Designing an antibody Fv against the molybdopterin synthase sulfur carrier subunit

The target is the molybdopterin synthase sulfur carrier subunit from Pseudomonadota: MIRILYFASLRERLGSDGETVSDAPGSVAALRAALAARGGDWQQAFAGDQRVLVAVNQEMADDASLLKDGDEVGFFPPVTGG

The starting Fv, numbered sequentially along each chain: VH: EVQLVESGGGLVQPGGSLRLSCAASGFTLSGYDIHWVRQAPGKGLEWVASIRSSIDATYYADSVKGRFTISADTSKNTAYLQMNSLRAEDTAVYYCARLPFLFYPDYDESHAYWGQGTLVTVSS VL: DIQMTQSPSSLSASVGDRVTITCRASQSINNYVAWYQQKPGKAPKLLIYSTSNLQSGVPSRFSGSRSGTDFTLTISSLQPEDFATYYCQQNYRGLVTFGQGTKVEIK

This is the structural model for those sequences.
Amino acid sequence: MIRILYFASLRERLGSDGETVSDAPGSVAALRAALAARGGDWQQAFAGDQRVLVAVNQEMADDASLLKDGDEVGFFPPVTGG
Amino acid sequence: EVQLVESGGGLVQPGGSLRLSCAASGFTLSGYDIHWVRQAPGKGLEWVASIRSSIDATYYADSVKGRFTISADTSKNTAYLQMNSLRAEDTAVYYCARLPFLFYPDYDESHAYWGQGTLVTVSS
Amino acid sequence: DIQMTQSPSSLSASVGDRVTITCRASQSINNYVAWYQQKPGKAPKLLIYSTSNLQSGVPSRFSGSRSGTDFTLTISSLQPEDFATYYCQQNYRGLVTFGQGTKVEIK
């Protein structure tokens, strides 16, 4: 089970503060792909050109990061000007 | 304007119970971590508990595990601290706070907000 | 639990002095430290977040730094309004610990 948190303007774009996913994808990349596959706002956020930032267990991470049961994943919009 | 207002403090006997409330305004409580932090008279700050209500995750200091329960009612935008089996060393001002996420320095998420505190006195 | 050992517990200094306050973490905690100022009868006020980032509206005489597990708050030129108690706070992986506090007395 993976717990997902959406931060800052991403909460408003998705209409969600967070959710729980029962099957842990093997990596952040797999999780992004699963979220984007929902279409709509998720597709626009996660499949777009501008990378949504990610943290795993409250440490900044990247797409190669592995995920296991019990992990917490946070998604953040890109920092303005960066 | 972001505000946190604590209520529910008072005088209680050892072994008793008390429920504190933290009413949030100016932001949606479920989008943030809400913390209880206490300060005994003349002493320093001690973190007590926190909640991530969007995923129903709760965390406790060892000193209160098994005795205190943090919860939230998102429909009222309010967090609670249920305190059971109270002891004299639980006497303190209890602050409700929204603390910054230190792993992600976003301007909106980098602010700290504290209530004014509510006094809990545990005495015979 | 991660311990934050703060020193000194109190100090007395004159207006214009450089003041340093140190917190040592009991393990590696990345840069996930904040510093707060608290005046009597008031809630704490955030000064520094994520080790070295100055909060908006905080005077530039306040700064933060890190060396390994040692974190330092510096006041470059102490002012009369800086009379207060200062706390470090860590938030590594969701657990929160405060240092014991440092009371700064002027004169």

All structures and binding outcomes here are computer predictions, not measurements.

Problem 1. The starting design is the first parent. What does heavy-chain Tyr32→Ile, in CDR-H1, do to it?

Solution. The swap is predicted to weaken binding. Tyr32 lies against target Arg11 and hydrogen-bonds to it. Isoleucine has neither the ring nor the hydroxyl, a plausible cause, though the variant gives no reliable pose to inspect. The parent stays.

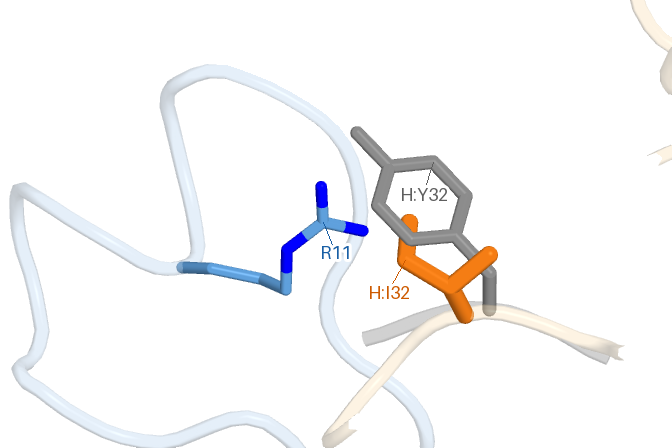
Heavy-chain Tyr32→Ile beside target Arg11, with the old side chain gray, the new one orange and the target blue. Only one of the repeated predictions is pictured each time, with dashes for its possible hydrogen bonds; the text goes by what most predictions agree on, which may be fewer bonds.

Problem 2. How does heavy-chain Gly31→Glu fare in the same loop?

Solution. It is expected to hurt and is dropped. The Gly31 backbone hydrogen-bonds to target Arg11, and an added side chain may disturb that arrangement. The glutamate variant cannot be placed with confidence.

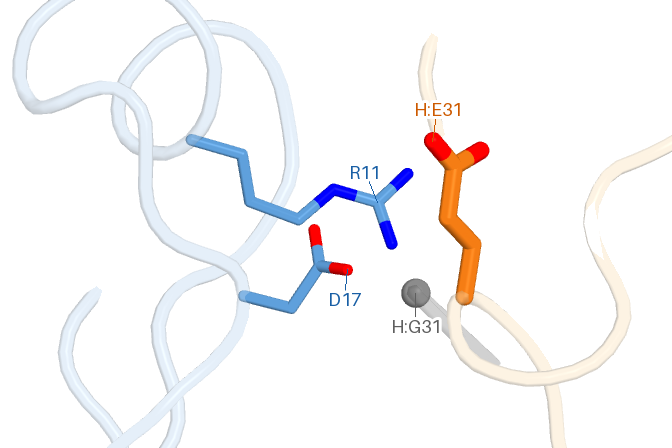
Heavy-chain Gly31→Glu with target Arg11 and Asp17.

Problem 3. Does light-chain Arg93→Lys, in CDR-L3, make a difference?

Solution. It is predicted to be harmless, with no gain, so the parent stays. Arginine forms a salt bridge with target Glu59, whereas lysine, though also positive, simply rests against it. That bridge seems dispensable.

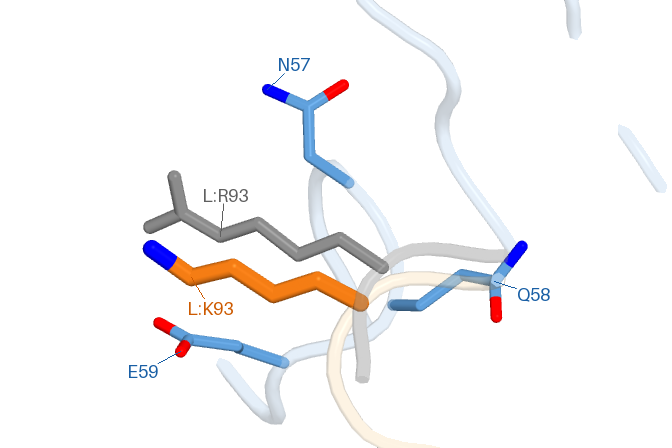
Light-chain Arg93→Lys with target Asn57, Gln58 and Glu59.

Problem 4. What follows from heavy-chain Arg52→Asn in CDR-H2?

Solution. The swap is predicted to be tolerated but is not adopted. Arg52 packs against target Leu5 and pairs with target Glu72, while asparagine only grazes Leu5. New contacts may compensate: heavy-chain Ile55, Tyr104 and Pro105 meet target Gly18, Phe7 and Val79, respectively.

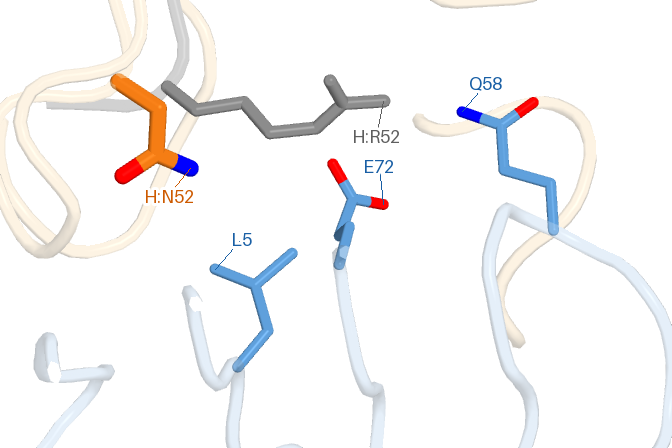
Heavy-chain Arg52→Asn with target Leu5, Gln58 and Glu72.

Problem 5. Heavy-chain Glu109→Tyr trades an acid for an aromatic ring in CDR-H3. What is the result?

Solution. It is predicted to strengthen binding greatly, and the variant becomes the parent. Glu109 makes a salt bridge to target Arg11 and a hydrogen bond to the backbone of target Ala8. Tyrosine instead packs against target Phe7, and the Fv shifts.

Heavy-chain Ser30 loses its hydrogen bond to target Asp17, and heavy-chain Gly31 and Tyr32 lose theirs to target Arg11. In exchange, Asp17 gains a salt bridge from heavy-chain Arg52 and a hydrogen bond from heavy-chain Ser54, while heavy-chain Ile55 reaches target Gly18. The benefit may come from both the aromatic packing and the reseating of CDR-H2.

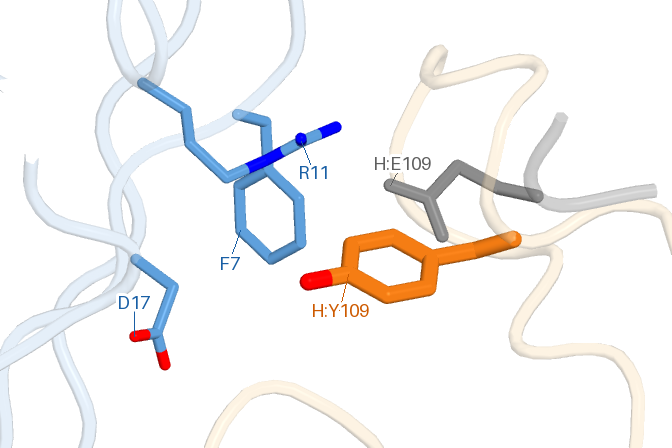
Heavy-chain Glu109→Tyr with target Phe7, Arg11 and Asp17, the old binder overlaid on the new pose.

Problem 6. How does this parent respond to heavy-chain Asp108→Ile in CDR-H3?

Solution. The swap is predicted to be very damaging and is discarded. Asp108 forms a salt bridge with target Arg11, which a hydrophobic side chain cannot do. Losing that charge pair is a likely cause, although no dependable pose emerges.

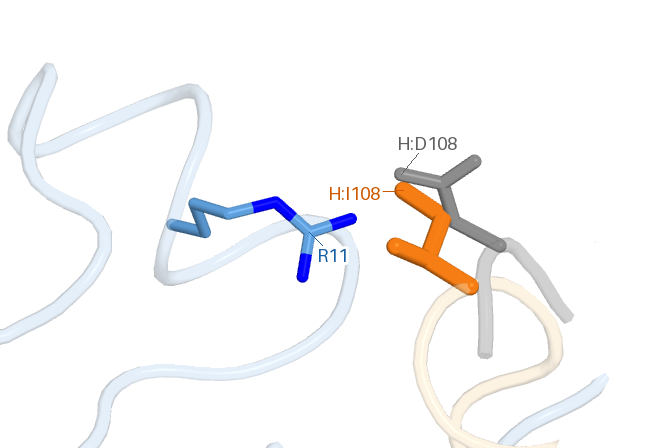
Heavy-chain Asp108→Ile with target Arg11.

Problem 7. What happens with heavy-chain Ser54→Tyr in CDR-H2?

Solution. The variant is far inferior by the score, so the parent stands. The small serine hydrogen-bonds to target Asp17. A bulky ring probably cannot put its hydroxyl in the same spot, and the variant's placement is uncertain.

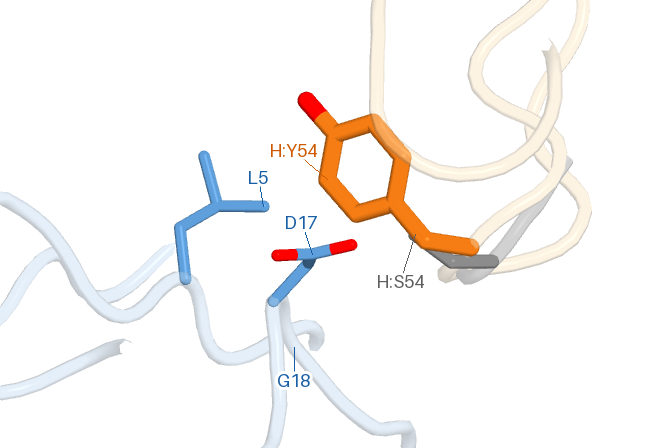
Heavy-chain Ser54→Tyr with target Leu5, Asp17 and Gly18.

Problem 8. What is the effect of heavy-chain Arg52→Gly in that loop?

Solution. It is predicted to be harmful, and arginine stays. Arg52 now touches target Leu5 and pairs with target Asp17, whereas glycine holds no lasting contact. The pose moves, and heavy-chain Ser54 loses its bond to Asp17 while heavy-chain Ile55 leaves target Gly18 and Glu19. Fresh packing on target Phe7, Met60 and Phe76 apparently does not make up for this.

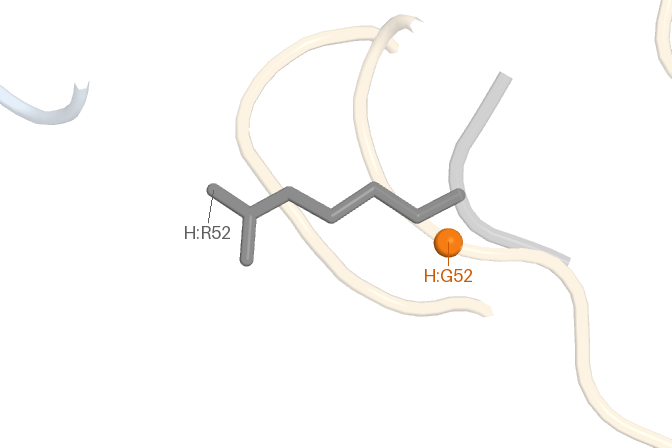
Heavy-chain Arg52→Gly, the old binder overlaid on the new pose, with no target residue near enough to draw.

Problem 9. How does heavy-chain Ser54→Gln compare with the parent?

Solution. It is expected to hurt badly and is set aside. Glutamine could in principle replace serine's hydrogen bond to target Asp17, yet it yields no trustworthy pose. Together with round 7, this suggests that the position needs a short side chain and that polarity alone is not enough.

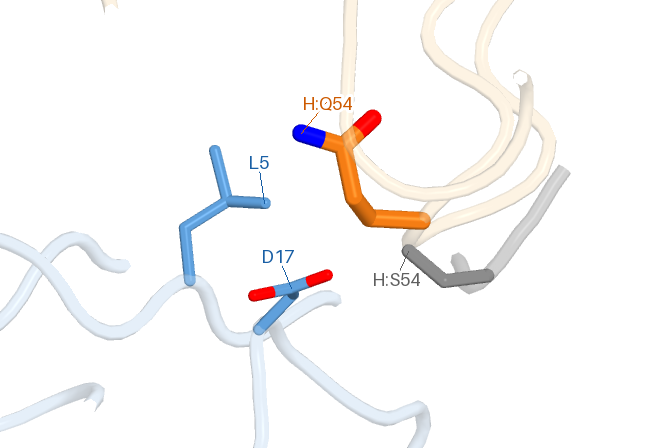
Heavy-chain Ser54→Gln with target Leu5 and Asp17.

Problem 10. What does heavy-chain Tyr104→Gly do in CDR-H3?

Solution. It is predicted to weaken binding sharply, so tyrosine stays. Tyr104 packs against target Phe7, Gln58, Gly74 and Phe76 and hydrogen-bonds to target Glu72. Glycine merely brushes target Met60 and Phe76. The Fv shifts, breaking the polar links from heavy-chain Arg52 and Ser54 to target Asp17. The ring appears to anchor the loop on the target's strands.

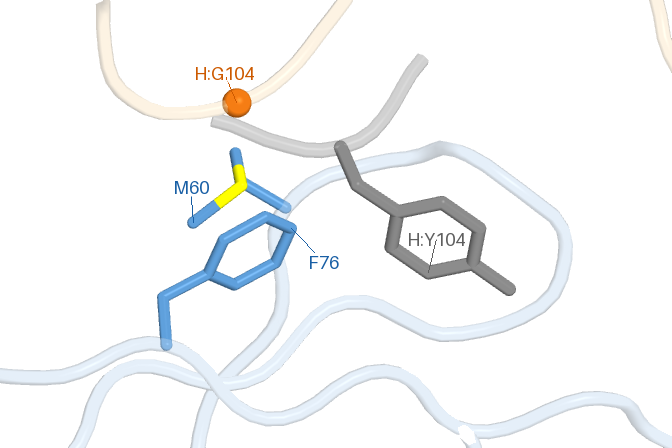
Heavy-chain Tyr104→Gly with target Met60 and Phe76, the old binder overlaid on the new pose.

Problem 11. Further along CDR-H3, what comes of heavy-chain Asp106→Leu?

Solution. The variant is inferior by the score and is not kept. Asp106 sits against target Phe7 and Ala8, hydrogen-bonds to the Ala8 backbone and pairs with target Arg11. Leucine instead meets target Val79 in a shifted pose, where heavy-chain Arg52 trades target Asp17 for Glu72. The carboxylate probably helps hold the loop beside Arg11.

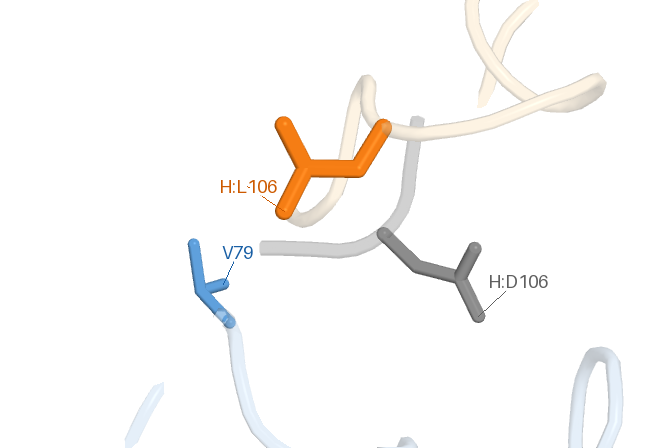
Heavy-chain Asp106→Leu with target Val79, the old binder overlaid on the new pose.

Problem 12. How does heavy-chain Ile55→His fare in CDR-H2?

Solution. It is predicted to be very harmful, and the parent is unchanged. Ile55 nestles against target Arg3, Leu5, Gly18 and Glu19. Flat, more polar histidine may fit this strand surface poorly, but there is no reliable pose to confirm it.

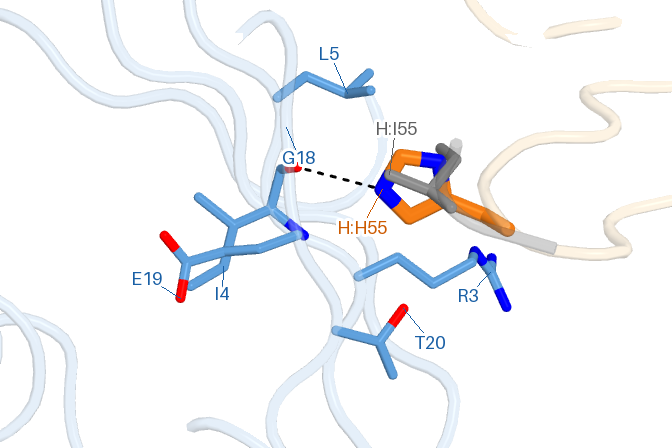
Heavy-chain Ile55→His with target Arg3, Leu5, Gly18, Glu19 and their neighbors.

Problem 13. What about heavy-chain Arg52→Phe?

Solution. This swap is expected to hurt and is dropped. The ring keeps arginine's contact with target Leu5 and adds target Phe7, but cannot form the salt bridge to target Asp17. As with glycine, the pose shifts and heavy-chain Ser54 loses its hydrogen bond. A polar residue may seat this loop better, which would also fit the tolerated asparagine, although that result comes from an earlier parent.

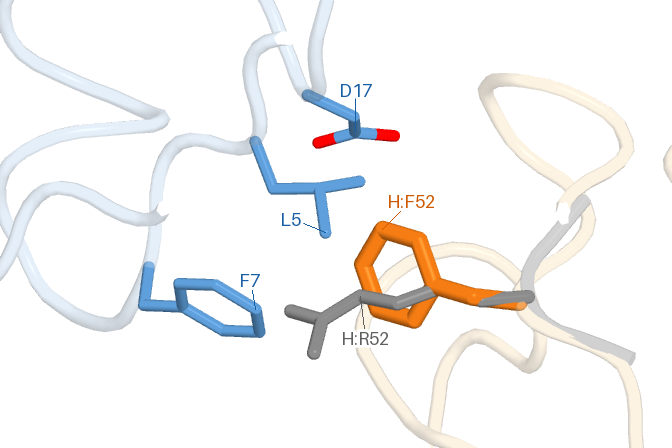
Heavy-chain Arg52→Phe with target Leu5, Phe7 and Asp17, the old binder overlaid on the new pose.

Problem 14. What is the effect of heavy-chain Ile55→Val?

Solution. It is predicted to be tolerated, without advantage, so isoleucine stays. Valine keeps the packing on target Arg3, Leu5, Gly18 and Glu19, suggesting that a branched aliphatic side chain suits the site. Heavy-chain Phe101 gains contact with Leu5, while heavy-chain Arg52 loses its salt bridge to target Asp17, so that bridge may not be essential.

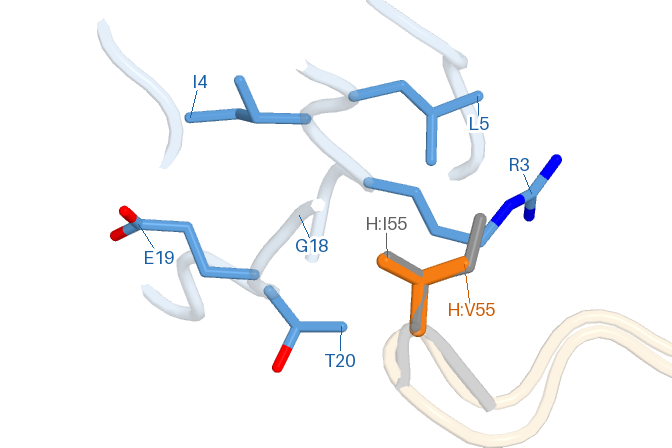
Heavy-chain Ile55→Val with target Arg3, Leu5, Gly18, Glu19 and their neighbors.

Problem 15. What happens with heavy-chain Asp33→Asn in CDR-H1?

Solution. It is predicted to be advantageous and is carried into the parent. Neither residue touches the target consistently. Elsewhere, heavy-chain Arg52 gains a hydrogen bond to the backbone of target Asp17, and heavy-chain Phe101 meets target Leu5. Removing the charge may act indirectly, but the contacts do not settle the cause.

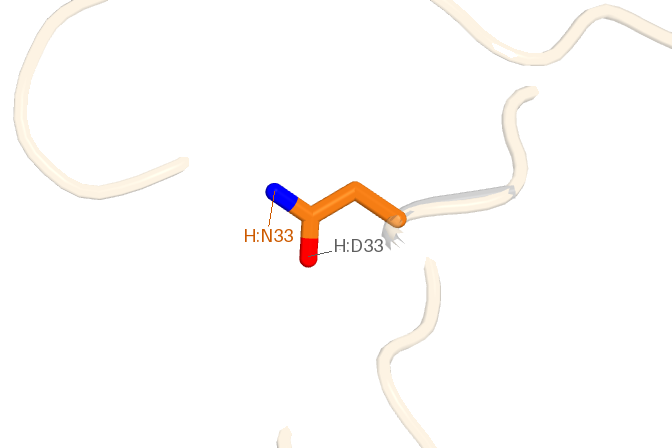
Heavy-chain Asp33→Asn, with no target residue near enough to draw.

Problem 16. How does light-chain Asn91→Asp fare in CDR-L3?

Solution. It is expected to help, and the variant becomes the parent. Asparagine has no stable target contact, and aspartate only grazes target Gln58. Light-chain Tyr92 gains a hydrogen bond to target Glu59, while heavy-chain Arg52 loses its new bond to the target backbone. These small changes do not clearly explain the gain.

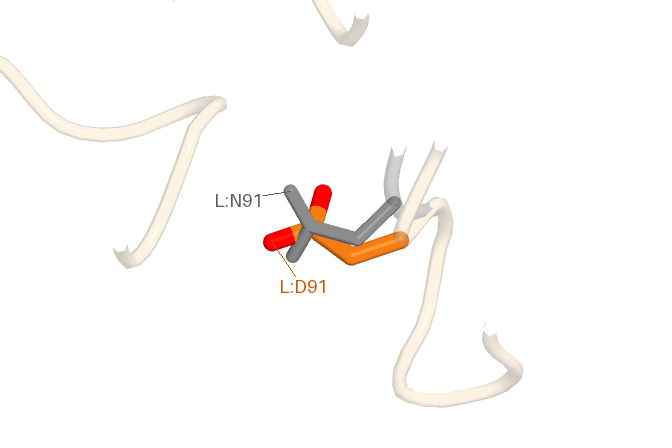
Light-chain Asn91→Asp, with no target residue near enough to draw.

The best design carries heavy-chain Glu109→Tyr and Asp33→Asn with light-chain Asn91→Asp. It is far superior to the start by the score, and its interface is predicted with confidence.

Its sequence: VH: EVQLVESGGGLVQPGGSLRLSCAASGFTLSGYNIHWVRQAPGKGLEWVASIRSSIDATYYADSVKGRFTISADTSKNTAYLQMNSLRAEDTAVYYCARLPFLFYPDYDYSHAYWGQGTLVTVSS VL: DIQMTQSPSSLSASVGDRVTITCRASQSINNYVAWYQQKPGKAPKLLIYSTSNLQSGVPSRFSGSRSGTDFTLTISSLQPEDFATYYCQQDYRGLVTFGQGTKVEIK

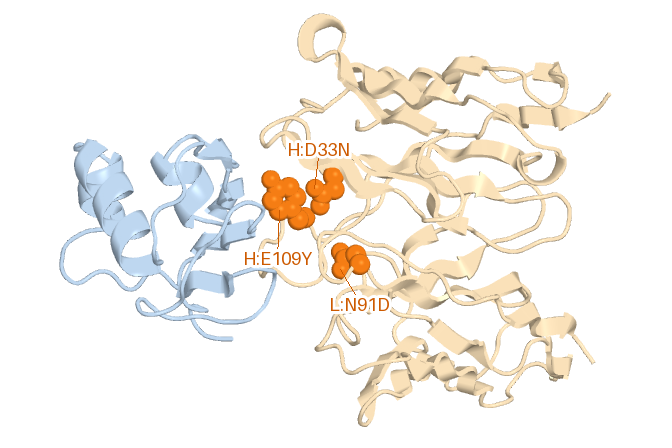
The final complex, with the target pale blue, the binder pale orange and the side chains that differ from the start as orange spheres.

The predictions favor a binder that lays aromatic rings across the target's strands. Heavy-chain Tyr104 covers target Phe7 and Phe76 and bonds to target Glu72, with heavy-chain Phe101 and Tyr109 joining it on Phe7. Beside this patch, acids at heavy-chain positions 106 and 108 pair with target Arg11 on the helix.

In CDR-H2, the favored pattern is a small serine at heavy-chain position 54 for target Asp17, isoleucine or valine at 55 against target Leu5 and Gly18, and probably a polar residue such as arginine at 52. Heavy-chain Asn33 and light-chain Asp91 are preferred despite little direct contact, while light-chain position 93 accepts arginine or lysine in the starting design.

The predictions argue against replacing the two CDR-H3 acids with hydrophobic residues, removing the ring of heavy-chain Tyr104, enlarging heavy-chain Ser54, or placing histidine at heavy-chain position 55 and glycine or phenylalanine at 52. In the starting design, they also disfavor heavy-chain Gly31→Glu and Tyr32→Ile.